The binder covers a surface of an ImmA/IrrE family metallo-endopeptidase from the Bacillus cereus group that includes several strands, their connecting loops and the neighboring helices. All structures here are models, and each effect on binding is a computed estimate that has not been tested by experiment.

Target sequence: MENLISKYTPTHFEQMISDKFLENGILTLRDMDIDIIAAAFNIEIYYDTFTNSFVDERNGTAIIVLSNNDSVIETKEKFHHELIHILFHKGDQRSMCESMKAQQERDVNTWLPYSMMPLHMLRHFAINDDDILEEACYWFNVDKKFAWDRINKIYQQVHYQISGVI

Starting binder, a 70-residue miniprotein: MPNIKTPQDAVDWLASQGIDATVDDDPDDEYVTITADNGDRGRARRDDADLPGALAVVALILVMLARRRQ

The two are predicted to dock like this:
């Protein structure tokens, strides 16, 4: 069976996020457990009422506080939201102007699908039947709409390339 | 427990605990950020329905981090 995801050309940020995961040992679908990801990036997880993040400047560690009132899906989404801020906050915030900081924060929602459903893991799925959505929901803890939106954007790019229109 | 309604209340309470801090409350930022003098930083989401409660958690964890270093 042909795997259309293997023909996909990632965006720069999409590849950068997958490279960051690969460099830190997030290699297989089992590694998408947030405790495994947190350990790989030297992040402590706590549970309370609110979602917060912290940087311990002396130790270079970070803390993500997740809400104990959230579903599994919401918890995973909020974890990756804070993770993106932690990964891209390091070292650059002091040199960035305020407009660049605001732009990066607005872009987190664009990058969230790349972190929650990394390309290097999606390439292992059979993409030519309906099972891909059920498998994505299971492995990545996302709802079907989120999984469909990500996978459909990949399909649209591959179909655009195959059509030869541009 | 800190009685916090505004970001400045969090800074004032941290000072009462011996921690000097500043607040960054830019309305274009998705976070209200409190930075302790030792460089530790905590963020509360601006869109939280109970932002005062979230700021209280930030203040408490900044105290916890400061005490880890003792």
């Amino acid at each position: 069976m042909e795997n259309l995801i293997s023909k996909y050309t990632p965006t720069h940020f999409e590849q950068m996020i997958s490279d960051k995961f690969l460099e830190n040992g997030i290699l297989t679908l089992r590694d998408m457990d947030i405790d495994i990801i947190a350990a790989a990036f030297n992040i402590e997880i706590y549970y309370d009422t609110f979602t917060n993040s912290f940087v311990d400047e002396r130790n270079g560690t970070a803390i993500i506080v997740l809400s104990n009132n959230d579903s599994v899906i919401e918890t995973k989404e909020k974890f990756h939201h804070e993770l993106i801020h932690i990964l891209f906050h390091k070292g650059d915030q002091r040199s960035m102007c305020e407009s660049m900081k605001a732009q990066q924060e607005r872009d987190v929602n664009t990058w969230l699908p790349y972190s929650m459903m990394p390309l290097h893991m999606l390439r292992h799925f059979a993409i030519n039947d309906d099972d891909i959505l059920e498998e994505a929901c299971y492995w990545f803890n996302v709802d079907k709409k989120f999984a469909w939106d990500r996978i459909n954007k990949i399909y649209q790019q591959v179909h655009y390339q195959i059509s030869g229109v541009i | 427990m800190p009685n916090i309604k505004t970001p400045q209340d969090a800074v004032d309470w941290l000072a009462s605990q011996g921690i000097d801090a500043t607040v960054d409350d830019d309305p274009d930022d998705e976070y209200v950020t409190i930075t302790a003098d030792n460089g530790d930083r905590g963020r509360a989401r601006r869109d939280d329905a109970d932002l005062p409660g979230a700021l209280a958690v930030v203040a408490l964890i900044l105290v916890m981090l400061a005490r880890r270093r003792q």

Mutations always refer to the binder. Each round is compared with the baseline, the best design up to that point, which is initially the starting binder.

Round 1 introduces the loop mutations D28E and D29Q, and predicted binding is reduced. Neither aspartate has a steady target contact. E28 makes none either, and Q29 only grazes target E98, K101, A102 and E105. Elsewhere, binder Y31 gains a hydrogen bond to target H81, but binder E30 loses its bond to H85 and binder R45 its bond to H81. This rearrangement may account for the decline, and the baseline stays.

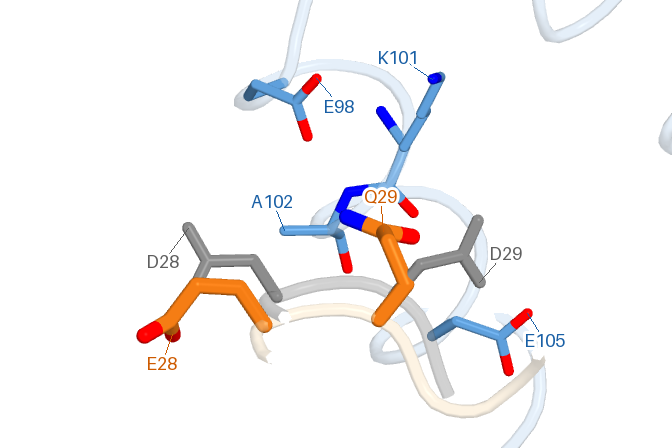
D28E and D29Q near target E98, K101, A102 and E105; in the close-ups, old side chains are gray, new ones orange and target residues blue. These views use one predicted model apiece and draw its polar contacts as dashes; some don't hold up in repeat predictions, and the text doesn't count them.

Round 2 pairs R45L in strand 3 with D50L in a loop, and the variant is far inferior by the score. In the baseline, binder R45 hydrogen-bonds to target H81 and forms a salt bridge with E82, while binder D50 just brushes target F50. The variant cannot be placed reliably. Leucine can make neither of the arginine's polar interactions, a plausible cause, although D50L may contribute.

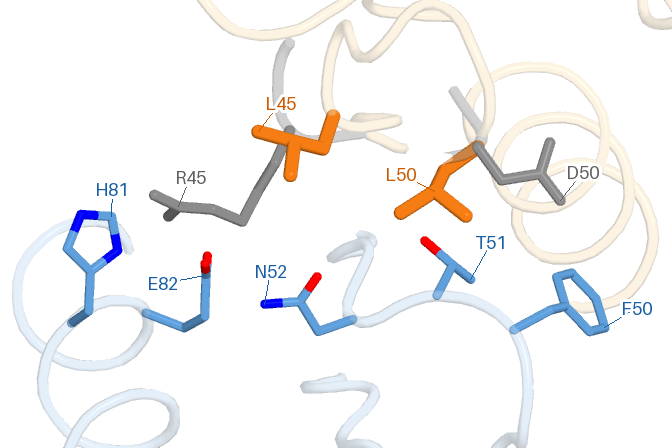
R45L and D50L with target F50, T51, N52, H81 and E82.

With Y31K in strand 2 and A54N in helix 2, round 3 sharply reduces predicted binding. Binder Y31 lies against target E82 and H85 and hydrogen-bonds to E82, whereas binder A54 has no consistent partner. No dependable binding mode emerges. Lysine could in principle pair with the glutamate, but it lacks the flat ring that may help seat the binder here.

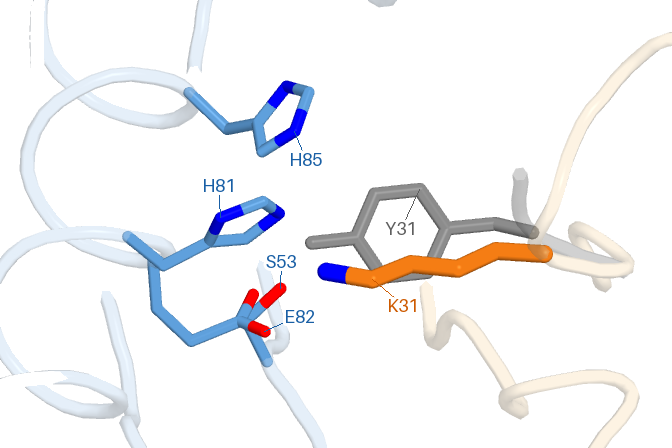
Y31K, superimposed on the earlier pose, with target S53, H81, E82 and H85.

Round 4 combines D50Y in the loop with V57I and L65A in helix 2, and is also far inferior by the score. Binder D50 and V57 only skim target F50 and D48, respectively, while binder L65 rests on target I63. The variant's placement is uncertain. Shortening leucine to alanine probably gives up hydrophobic contact, but its effect cannot be separated from the other mutations.

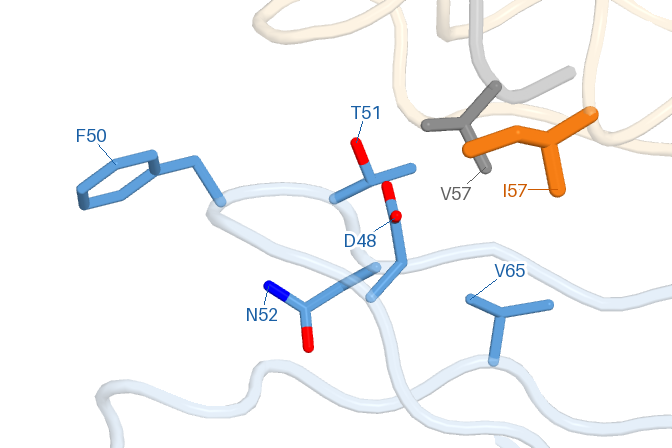
V57I with target D48, F50, T51, N52 and V65.

In round 5, D50N in the loop and A54S in helix 2 improve predicted binding. Where the aspartate made marginal contact and the alanine had no steady partner, N50 and S54 both pack against target F50. Binder R43 also gains a hydrogen bond to target S53, and binder V58 meets target N52. A neutral amide may sit more easily than a carboxylate beside an aromatic ring, though neither mutation is tested alone. The pair enters the baseline.

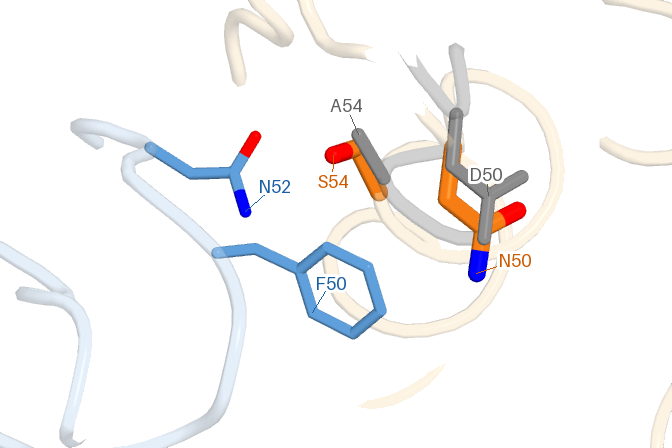
D50N and A54S with target F50 and N52.

Round 6 adds R43Y in strand 3 with S54A and V57M in helix 2, and the result is superior by the score. Binder R43 has backbone pairing and a hydrogen bond with target S53, a salt bridge with E82 and contact with H85. Y43 instead pairs its backbone with target F54 and packs against F54 and K90.

Binder position 54, alanine again, moves from target F50 to T51. At position 57, valine's contact with target F50 gives way to methionine's with target D48 and V65. Binder I61 gains packing on target I63, while binder V58 loses target F54. Aromatic packing and methionine's longer reach may together outweigh the lost salt bridge. All three mutations are carried forward.

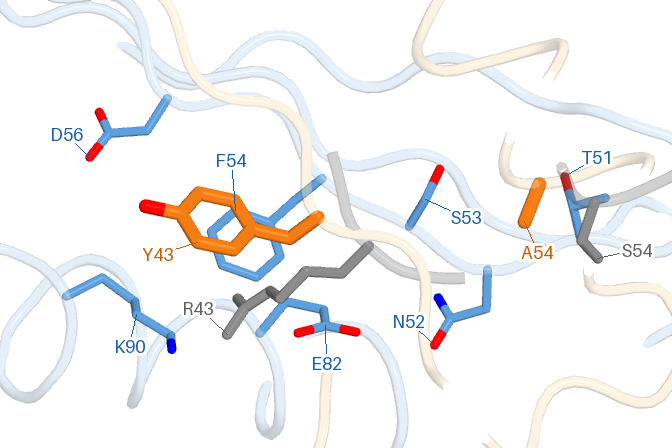
R43Y and S54A with target T51, N52, S53, F54, D56, E82 and K90.

Round 7 tests D48G in a loop and R68T in helix 2, and predicted binding falls steeply. In the baseline, binder D48 hydrogen-bonds to the backbone of target N52, and binder R68 forms a salt bridge with target E44. The model finds no convincing arrangement for the variant. Glycine has no side chain to accept a hydrogen bond and threonine is short and uncharged, so either loss could matter.

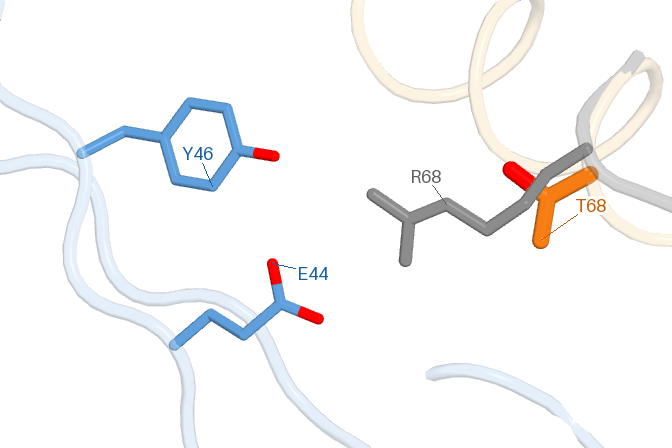
R68T, superimposed on the earlier pose, with target E44 and Y46.

R41H in strand 3 and R68S in helix 2 make round 8 far inferior by the score. Binder R41 pairs backbone to backbone with target D56, which histidine could in principle preserve, but serine cannot replace the salt bridge from binder R68 to target E44. The pose is again unresolved. Removing both arginines may weaken attraction to an acidic stretch of the target.

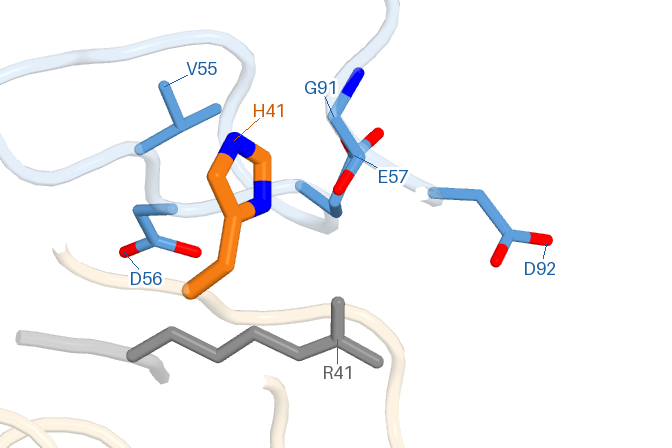
R41H with target V55, D56, E57, G91 and D92.

Round 9 brings D29S in a loop and L65F in helix 2, and predicted binding is improved. Binder position 29 stays peripheral, trading a faint contact with target K90 for one with Q93. Binder L65 lies on target E57 and I63, and F65 keeps these while extending to V55 and T61. Binder V58 and L62 now also pack on target V55, and binder I61 on target Y46. The larger ring appears to cover the target's strands more fully, although a contribution from D29S is not excluded. Both join the baseline.

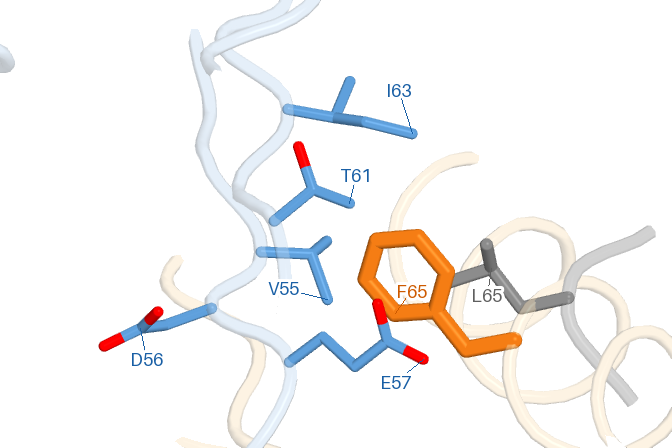
L65F with target V55, D56, E57, T61 and I63.

For round 10, the loop mutations D48I and N50E accompany V58I in helix 2, and predicted binding is greatly reduced. Binder D48 and N50 both rest on target T51, D48 also bonds to the N52 backbone, and binder V58 contacts target V55. The variant has no well-defined position. Isoleucine at 48 cannot form the side-chain hydrogen bond, and glutamate returns a negative charge to position 50; either may disturb this loop's fit.

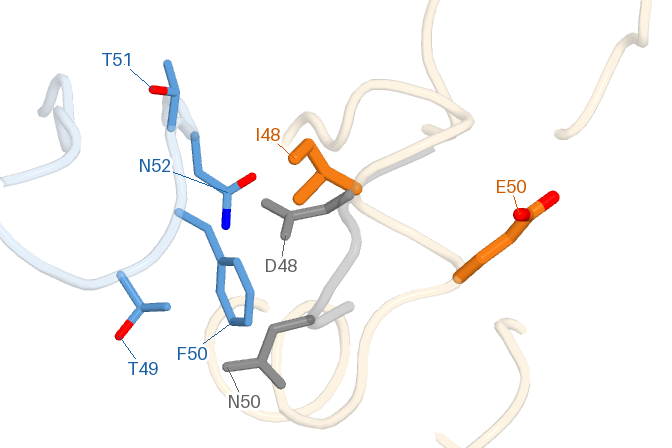
D48I and N50E with target T49, F50, T51 and N52.

Round 11 lengthens two aspartates through D24E in strand 1 and D40E in strand 3, and proves far inferior by the score. Binder position 24 exchanges packing on target R94 for a salt bridge with K101. Position 40 still touches target E57, but loses its hydrogen bond to the R58 backbone and brings its charge close to that of E57. Binder N50 and A54 also lose target T51, and binder I61 loses Y46. Repulsion and lost packing plausibly outweigh the new salt bridge.

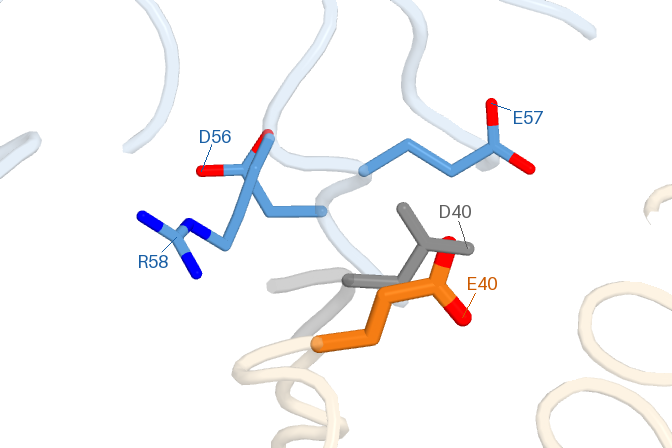
D40E with target D56, E57 and R58.

In round 12, the loop mutations D28E and E30D with A54Q in helix 2 strongly reduce predicted binding. Binder D28 sits near the like-charged target E98, and binder A54 rests on target T51. Binder E30 hydrogen-bonds to target H81 and H85 and packs on H81 and E105, despite sharing the latter's charge. No trustworthy complex is obtained. Aspartate may be too short to reach both histidines, and glutamine may fit poorly at position 54.

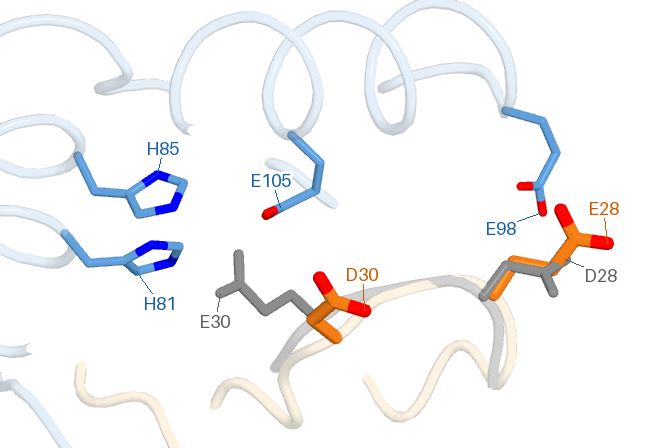
E30D and D28E, superimposed on the earlier pose, with target H81, H85, E98 and E105.

Round 13, with the loop mutations E30P and D48V, is far inferior by the score. Nonpolar residues replace both the binder glutamate that bonds to target H81 and H85 and the binder aspartate that bonds to the target N52 backbone. The modeled placement becomes unreliable, perhaps because these hydrogen bonds are lost or because proline constrains the loop.

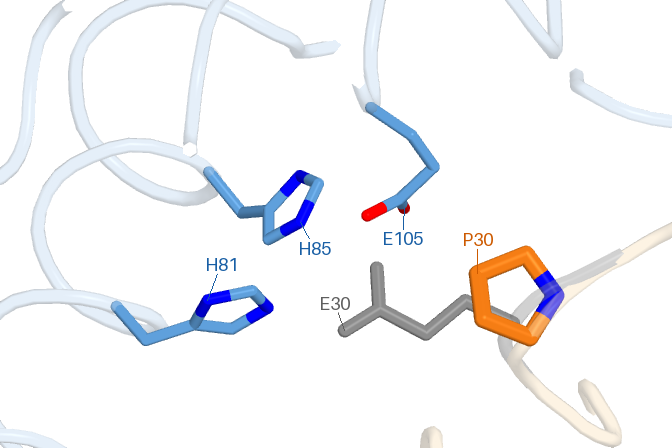
E30P, superimposed on the earlier pose, with target H81, H85 and E105.

Round 14 joins E30N in the loop to F65R in helix 2, and predicted binding drops markedly. The variant again lacks a credible pose. Asparagine is neutral and shorter than the glutamate that engages target H81 and H85. Arginine might pair with target E57, but it puts a charge where phenylalanine covers target V55, T61 and I63. Either mismatch could be responsible.

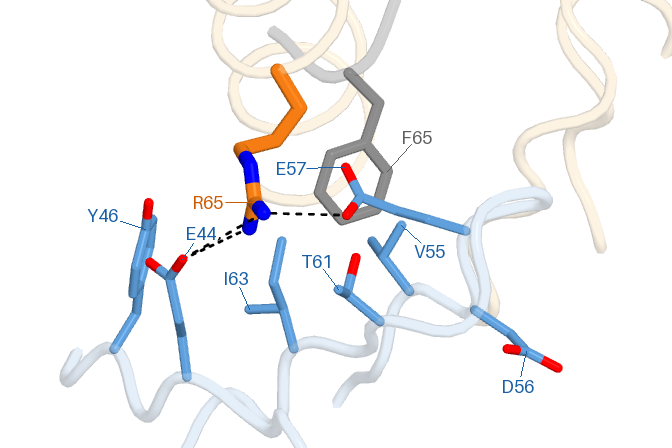
F65R with target E44, Y46, V55, D56, E57, T61 and I63.

A44L in strand 3 and D48F in a loop leave round 15 far inferior by the score. Binder position 44 swaps a slight contact with target S53 for one with N52. F48 packs on target F50 and T51 but lacks the aspartate's bond to the N52 backbone. The binder shifts: its R41 gains backbone pairing with target V55, its D40 approaches the like-charged target D56, its E30 and Y31 lose hydrogen bonds to target H85, and Y31 leaves target F54. The added bulk may displace the binder from these contacts.

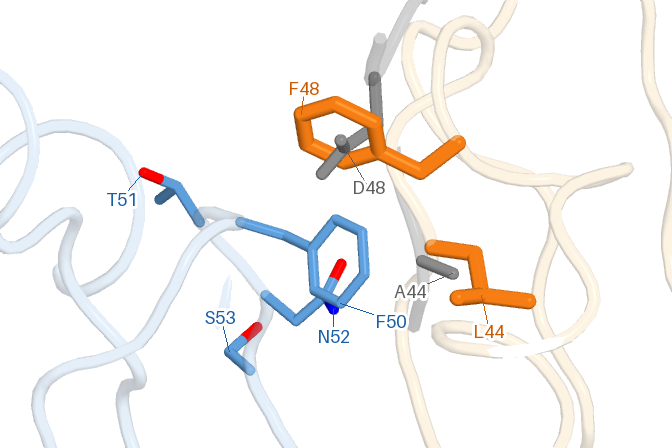
D48F and A44L with target F50, T51, N52 and S53.

Round 16 places D24W in strand 1 and A54Y and M57L in helix 2, and predicted binding is much reduced. Binder position 24 moves from target R94 to K101. Y54 keeps alanine's packing on target T51, adds F50 and hydrogen-bonds to T51, while L57 retains target V65 and exchanges target D48 for F50. However, binder D48 loses target T51 and the N52 backbone, and binder Y31 loses its bond to target H85. The tyrosine may gain its contacts at the neighboring loop's expense.

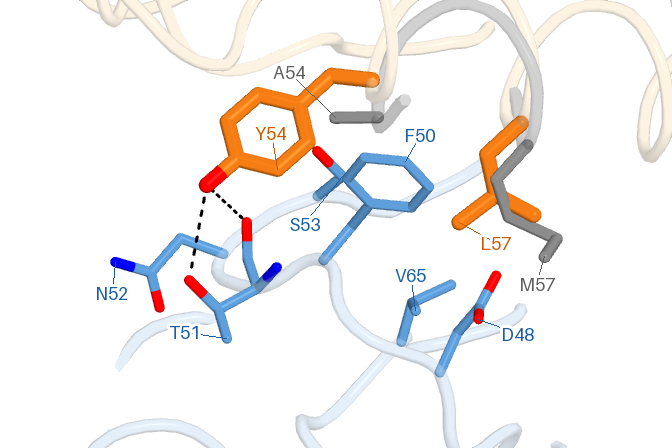
A54Y and M57L with target D48, F50, T51, N52, S53 and V65.

Round 17 makes D26Y in a loop and M64V in helix 2, giving a variant far inferior by the score. Y26 removes the like-charge approach to target E98 but replaces a salt bridge to K101 with packing alone. V64 no longer reaches target Y46 as methionine does. Binder I61 also loses Y46, and binder R68 loses a salt bridge to target E57. New contacts from binder T33 to target Q93 and binder F65 to target A62 apparently do not compensate.

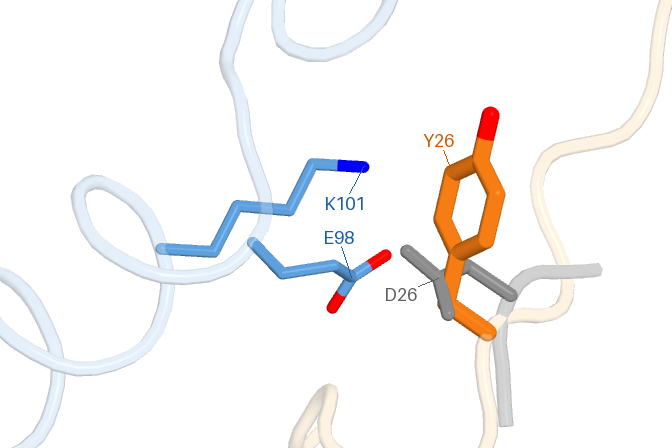
D26Y with target E98 and K101.

The best design is the round 9 baseline, which carries D29S, R43Y, D50N, V57M and L65F. Its interface is modeled with confidence, and its predicted binding is greatly improved over the start.

Final binder: MPNIKTPQDAVDWLASQGIDATVDDDPDSEYVTITADNGDRGYARRDDANLPGALAMVALILVMFARRRQ

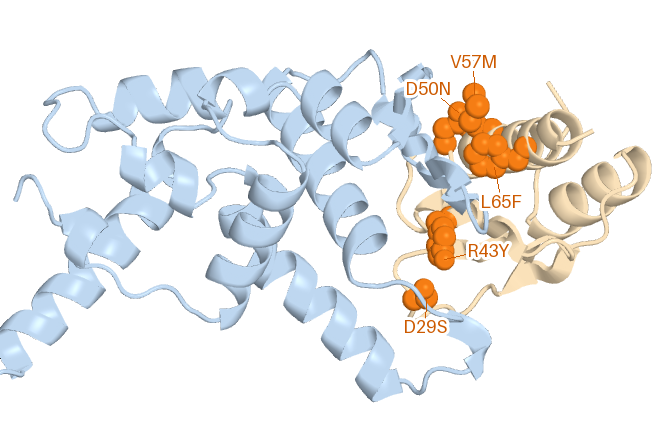
The final complex, with the target pale blue, the binder pale orange and side chains that differ from the start as orange spheres.

The predictions favor a binder that covers the target's strands with hydrophobic side chains and keeps well-placed polar contacts around them, although grouped mutations leave each individual preference an inference. In binder helix 2, M57, V58, I61, L62, M64 and F65 cover target Y46, V55, I63 and V65, with long side chains favored at 57 and 64 and an aromatic ring at 65. Binder R41 and Y43 pair through their backbones with target D56 and F54, and Y43 adds ring packing.

At target H81, E82 and H85, the models favor a glutamate at binder position 30, a tyrosine at 31 and an arginine at 45. The target loop around T51 and N52 suits an aspartate at binder 48, a neutral amide at 50 and a small residue at 54. Binder R68 and R69 complement target E44 and E57, and binder D26 complements K101. The changes to avoid are those that shorten or remove these polar side chains, extend an acid toward target E57, or add bulk beside target T51, since new local contacts there come with losses elsewhere in the modeled interface.